# An antibody Fv against a mycobacterial toxin-antitoxin protein

The target, a Mycobacteriaceae toxin-antitoxin protein or one domain of it: MPAHAKGERKAYTVRPPIEAVPLLEEKFAQSGVSSMAQYMADLLAIHAGRPDLVRELGKVDKEVLPLAM

The starting antibody Fv: VH: QVQLVQSGAEVKKPGASVKVSCKASGYTFTNFIIHWVRQAPGQGLEWMGTINPRNGNANYAQKFQGRVSMTRDTSTSTVYMELSSLRYEDTAVYYCARPGSYEEQGIPIPTAGGLYYWGQGTLVTVSS VL: QSVLTQPASVSGSPGQSITISCTGTSSDVRFLSTPSWYQQHPGKAPKLMIYEVSKRPSGVSSRFSGSKSGNTASLTISGLQAEDEADYYCFSLVSFPINVFGGGTKLTVL

Backbone model:
């Protein structure tokens, strides 16, 4: 994957506790976000206090909704 | 107010197809998966599958593979469930359902499981 | 038959507590990690009573509680009332992305 398709990004390897994994997977599945990696990246942006950097989780597509009408 | 409003009752003959709609309102349509669940008379609830309204991807219970198609139309905030090659035992009330959610910094995050919002149900009767 | 097994029926008298079980039939499981419970009165859509094992949505009485031990989830209703007479279903992810309902339990209030 091109490193700049989503802007500059940094990868980390994480090992969540196994008991938390089903909770995360179900929330991801219910969110309609395109991948677990994208879901986690969006959660980290929220946690960092930068919800403006969220790409998919809970996003309203402002340019489509007002103009498509 | 989140609402899921389904199309009206249908009567079909064996071998036909039926397409049930579920129109979502009161939230951003693409932010939540929609589940389809049916209930035959006197029977329990049966999970049929899910549709992801963001990208149109669907997942089906093995029992329905090959006969069910779940789709969406983002311009009308509507999901559809089509069941083909209908049999007498497909007579049921068909429901759409959506998970509940909570907010973090204005971002709605779905619960794990927990189908909080339900459509009113659509009776499909298969008879000759 | 569902991979989530519930008793077909349970009964209790007003004021008593009752418990409805939901047991996974596979030992190979992360399913029942986040069970939810639904109440259904005749002719109505199911109503969510408990999610994520033990959480109550807004508007659900504190008489309803949920728990889990091993591969068994439990719904407990205390202070049983006539209006609690209904069908109850457990629901869980069983193999991502596949979900399943339990077979259902008819609660009779005597």

Numbering ran sequentially along each chain, not by an antibody convention. All structures were modeled, so read every effect on binding as a prediction rather than a measurement.

The site centered on a target helix spanning P22 to Q30, the turn after it at S31 and G32, and a loop from E56 to V60. The light chain lay along the helix. Heavy-chain CDR-H1 and CDR-H2 met the turn and loop, while CDR-H3 reached across to target I46 and P51.

## The CDR-H1 edge, CDR-H3 and CDR-L1

The first mutant carried heavy-chain N31D, replacing an asparagine that lay against target G58 and hydrogen-bonded to the backbone of G58 and K59. With aspartate in the sequence, predicted affinity was lower, and the starting design remained the incumbent, the best so far. No reliable pose emerged, but aspartate's inability to donate a side-chain hydrogen bond may have mattered.

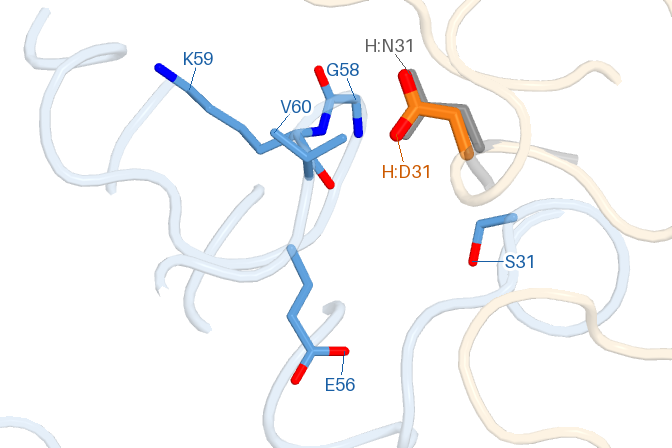
Heavy-chain N31D, with the old side chain in gray, the new in orange, and target residues including G58 and K59 in blue. Throughout, dashed lines are the polar contacts of just the one model drawn; the text counts only contacts that most of the models share.

Heavy-chain Q105G and A112Y came together. Q105 had touched target I46 and bonded to its backbone, while A112 had rested on target E26 and K27. Modeling placed the pair far below the incumbent and left its pose uncertain. Lost glutamine contacts or crowding by tyrosine could each have contributed.

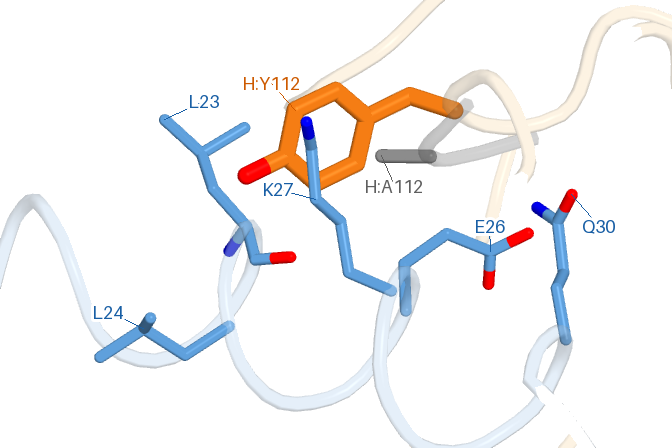
Heavy-chain A112Y beside target L23, E26 and K27.

Heavy-chain I109T changed a residue that only grazed target Y39, L43 and L57. With threonine in place, the antibody was expected to bind far worse. The complex could not be modeled with confidence. Such faint contacts hardly explained the loss, although isoleucine may have supported the shape of CDR-H3.

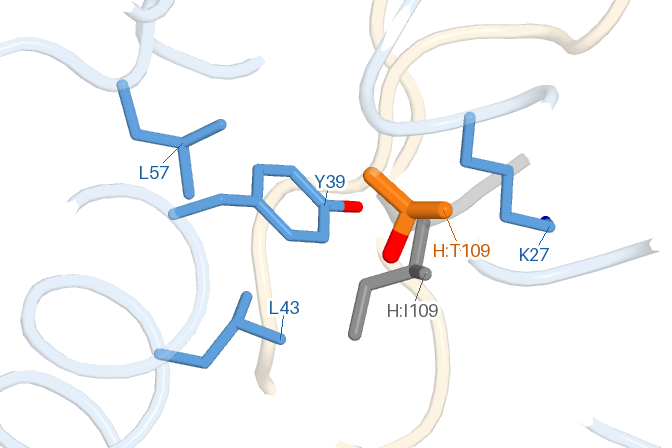
Heavy-chain I109T near target Y39, L43 and L57.

Heavy-chain N31D, at the contact with target G58 and K59, was next paired with light-chain T34P. The threonine had touched target L23 and hydrogen-bonded to E26. Computed affinity fell sharply, and no dependable pose was found. Since N31D alone had cost less, proline probably added harm, perhaps by constraining the CDR-L1 backbone.

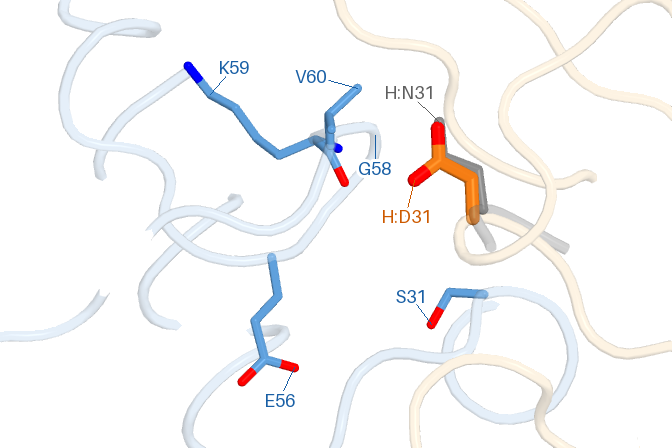
Heavy-chain N31D near target G58, K59 and V60.

## CDR-H1 at the end of the helix

Heavy-chain I33A shortened a residue that pressed against target Q30 and shared a backbone hydrogen bond with it. The prediction put this mutant above the incumbent, and it was carried forward. Alanine kept both interactions. Heavy-chain N52 moved its hydrogen bond from the backbone of target G32 to that of V33. Light-chain R30 gained target I18, light-chain L93 gained target P22, and light-chain F96 lost target A29. The smaller side chain apparently let the interface resettle.

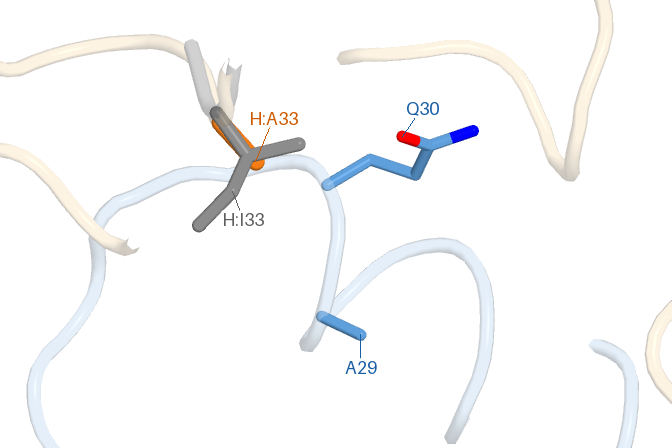
Heavy-chain I33A beside target A29 and Q30.

The next mutant combined heavy-chain N31R and F32L with light-chain R30N. N31 had contacted target G58 and bonded to the K59 backbone, F32 had brushed target Q30 through G32, and R30 had covered target I18 and P22. Together, the mutations were expected to weaken binding greatly. The new arginine bonded to the backbone at target G32 and G58, but the K59 bond and I18 contact disappeared, as did the bond from heavy-chain R54 to the target E56 backbone. No single mutation could be blamed.

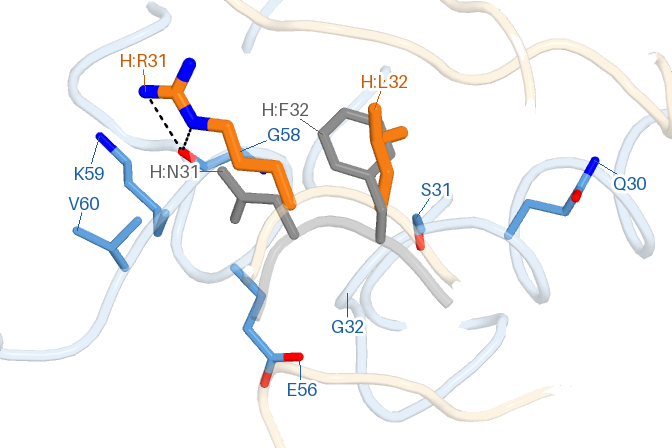
Heavy-chain N31R and F32L near target Q30, G32, G58 and K59.

Heavy-chain N31D was then tried alone on the I33A background, where asparagine still touched target G58 and bonded to the K59 backbone. Predicted affinity dropped. Aspartate stayed against G58 and made a backbone hydrogen bond with target G32, but lost the K59 bond, a plausible source of the penalty. Light-chain L93 also left target P22.

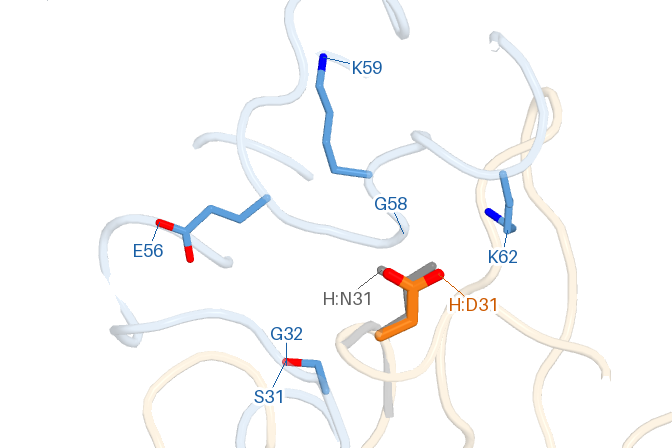
Heavy-chain N31D with target G32, G58 and K59.

## Along the target loop at G58

Heavy-chain P108L replaced a proline resting on target G58. Modeling ranked it above the incumbent, so leucine was kept. It formed a backbone hydrogen bond with G58 and leaned on target V60, while heavy-chain E104 reached target I46. Proline lacks a backbone NH, so leucine probably supplied a donor as well as a useful hydrophobic side chain.

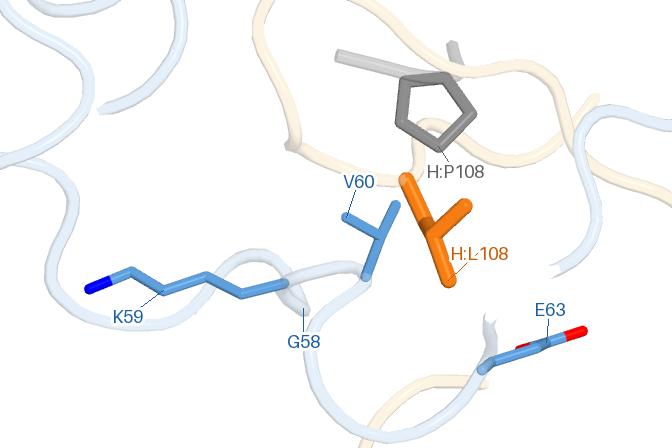
Heavy-chain P108L beside target G58, K59 and V60.

Heavy-chain T28M was combined with heavy-chain N31D. By now T28 had no persistent target contact, and N31 touched target G58 and shared a backbone hydrogen bond with G32. With both mutations in place, the antibody was predicted to bind better and became the incumbent. Methionine found no steady partner, aspartate kept asparagine's contacts, and heavy-chain L108 added packing against target G58. Aspartate may have been tolerated because there was no longer a K59 bond to lose. The contacts did not clearly explain the gain, and neither mutation could take sole credit.

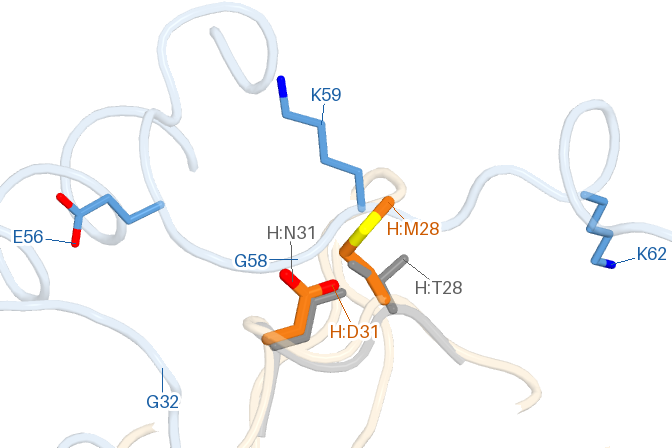
Heavy-chain T28M and N31D with target G32, G58 and K59.

## The helix face and the flanks of CDR-H3

Heavy-chain E104D and light-chain S33K altered residues lying against target I46 and P22, respectively. Computed affinity was essentially unchanged, and the incumbent stayed. Both contacts survived, suggesting that neither depended closely on side-chain length.

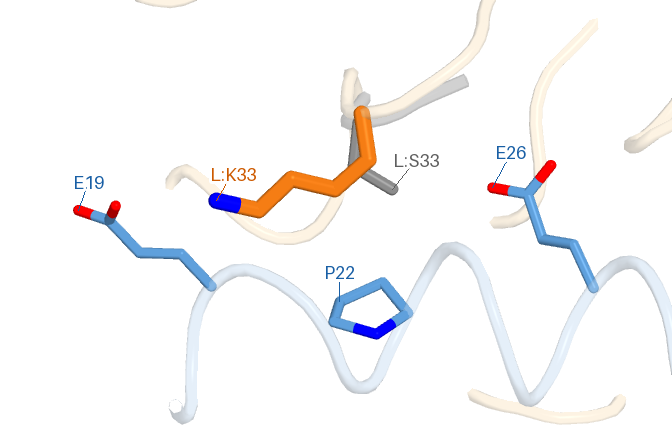
Light-chain S33K near target E19, P22 and E26.

Heavy-chain Y102D removed a tyrosine hydrogen-bonded to target K27. The calculation placed it about level with the incumbent, and it was not adopted. Aspartate scarcely reached K27, and heavy-chain A112 lost that contact, but light-chain E52 formed a salt bridge with the lysine. The new pairing may have offset the losses.

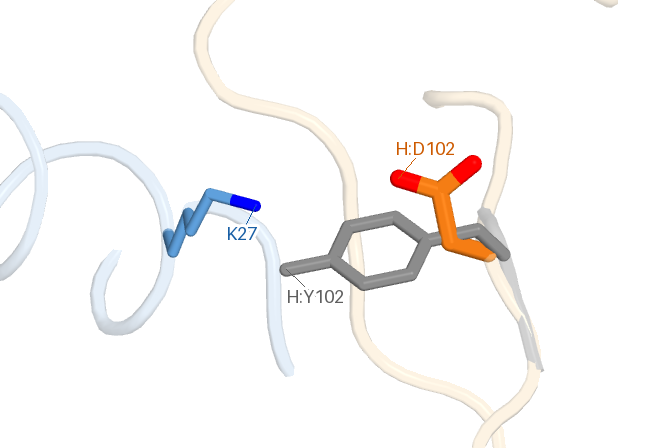
Heavy-chain Y102D beside target K27.

Heavy-chain L108Y replaced the leucine that lay along target G58, K59 and V60 and bonded to the G58 backbone. With tyrosine there, binding was expected to be worse. The backbone bond and V60 contact remained, but packing against G58 and K59 was lost. The rigid ring probably followed this loop less closely than leucine.

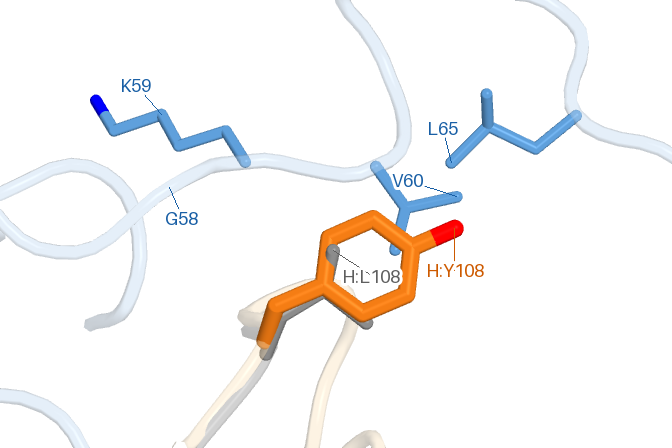
Heavy-chain L108Y with target G58, K59 and V60.

Light-chain N99S shortened a residue in glancing contact with target E26. Predicted affinity stayed about the same, and asparagine was retained. Serine made no lasting contact, but there had apparently been little to lose.

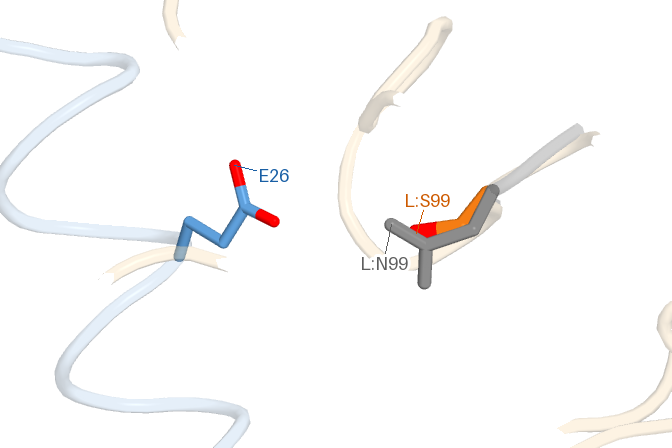
Light-chain N99S near target E26.

Light-chain T34Y exchanged the threonine that touched target L23 and bonded to E26. Modeling put it roughly even with the incumbent, which was kept. Tyrosine spread over target P22, L23 and E26 without the hydrogen bond. Heavy-chain G113 also lost its bond to target E26, and heavy-chain A112 left target K27. Broader packing may have balanced these losses.

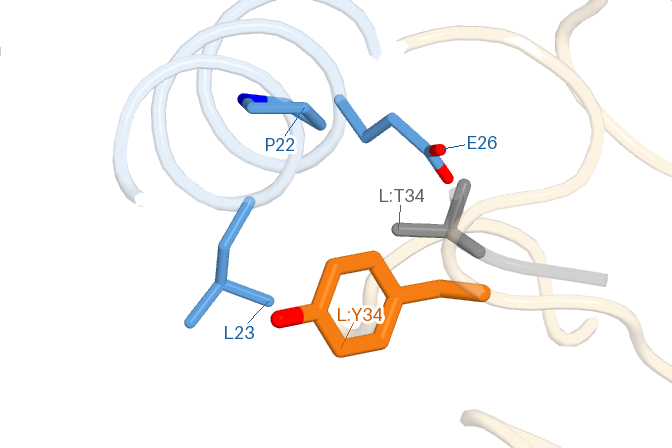
Light-chain T34Y against target P22, L23 and E26.

## Around target Q30 and V60

Heavy-chain H35S and E103R came with light-chain P35A. The histidine had hydrogen-bonded to target Q30, the glutamate had touched target V60, and the proline had no regular target contact. This mutant was predicted to bind better, and all three mutations were carried forward. Serine only skimmed Q30, arginine stayed on V60, and alanine found no steady partner.

Elsewhere, heavy-chain A112 and light-chain E52 gained target L23, and light-chain T34 took over from light-chain S33 on target P22. Light-chain T34 and heavy-chain G113 lost their bonds to target E26. Repacking along the helix, or a more positive charge near the target's acidic residues, might have helped, but no mutation was tested alone.

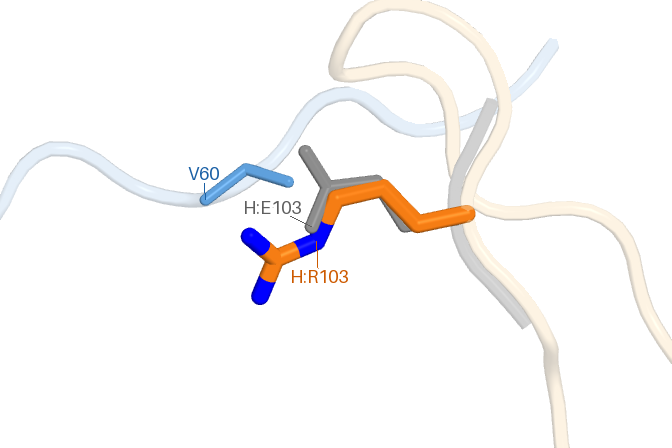
Heavy-chain E103R beside target V60.

Heavy-chain A33S and L108V changed the alanine on target Q30 and the leucine along target G58 to V60, both also held by backbone hydrogen bonds. With the pair in the sequence, computed affinity was lower. Those bonds persisted, serine and heavy-chain G113 added bonds to Q30, and light-chain F96 regained target A29. Valine, however, no longer reached K59 or V60. Its shorter reach was a likely cost, although a penalty for burying serine's hydroxyl could not be excluded.

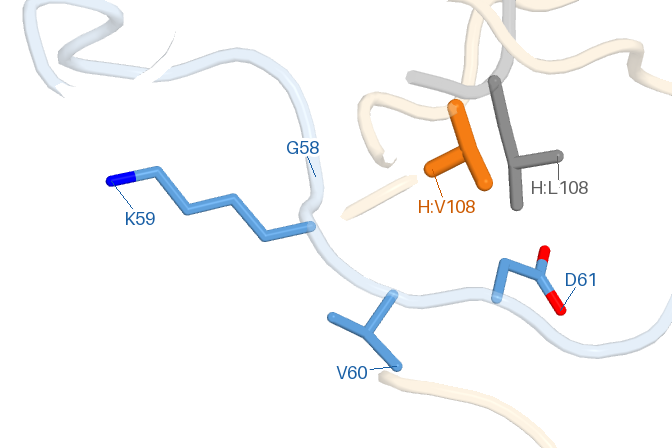
Heavy-chain L108V near target G58, K59 and V60.

Heavy-chain G106Q added a side chain where glycine had shared a backbone hydrogen bond with target V60. The prediction placed it far below the incumbent and gave no trustworthy pose. Glycine allows backbone angles that other residues disfavor, and this CDR-H3 turn may have needed them.

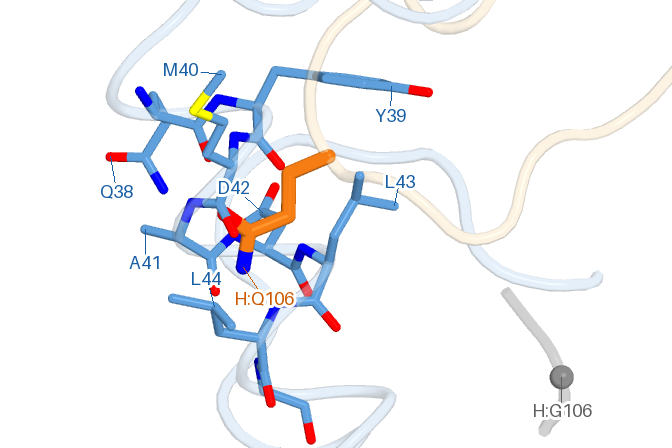
Heavy-chain G106Q laid onto the earlier design's pose, with target Q38 through A45.

## The whole interface

The best design carried heavy-chain T28M, N31D, I33A, H35S, E103R and P108L, plus light-chain P35A. It was predicted to bind far better than the start, with a confidently modeled interface.

Its sequence was: VH: QVQLVQSGAEVKKPGASVKVSCKASGYMFTDFAISWVRQAPGQGLEWMGTINPRNGNANYAQKFQGRVSMTRDTSTSTVYMELSSLRYEDTAVYYCARPGSYREQGILIPTAGGLYYWGQGTLVTVSS VL: QSVLTQPASVSGSPGQSITISCTGTSSDVRFLSTASWYQQHPGKAPKLMIYEVSKRPSGVSSRFSGSKSGNTASLTISGLQAEDEADYYCFSLVSFPINVFGGGTKLTVL

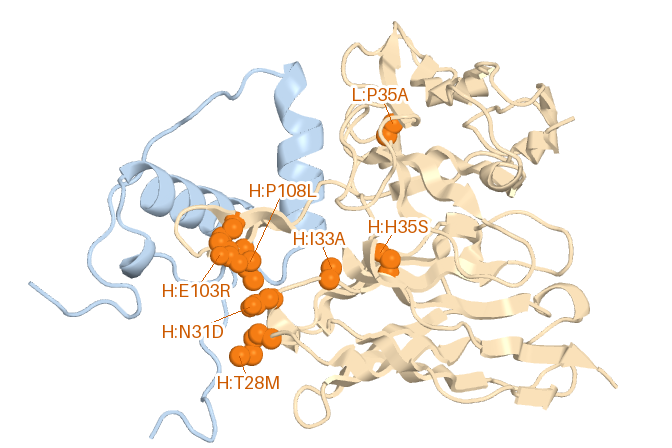
The final complex, with the target in pale blue, the antibody in pale orange and side chains that differ from the start as orange spheres.

The predictions favored a CDR-H3 that paired its backbone with the target loop, using glycine at heavy-chain 106 against target V60 and leucine at heavy-chain 108 along target G58 to V60. They favored keeping hydrophobic heavy-chain I109. Heavy-chain Q105 and I107 covered the patch around target I46 and P51, although neither was varied alone.

Against the helix, they favored a small side chain at heavy-chain 33 and, less certainly, at heavy-chain 112. Heavy-chain N52 and R54 supplied hydrogen bonds to the target turn, with R54 also forming a salt bridge to target E56. Light-chain R30, T34, L93 and F96 lined the helix, and light-chain 33, 34 and 99 and heavy-chain 102 and 104 tolerated some change.

The predictions argued against proline or tyrosine at heavy-chain 108, glutamine at 106 and threonine at 109, and probably against proline at light-chain 34. Aspartate at heavy-chain 31 was disfavored wherever it displaced a hydrogen bond to target K59, so its value depended on the surrounding design.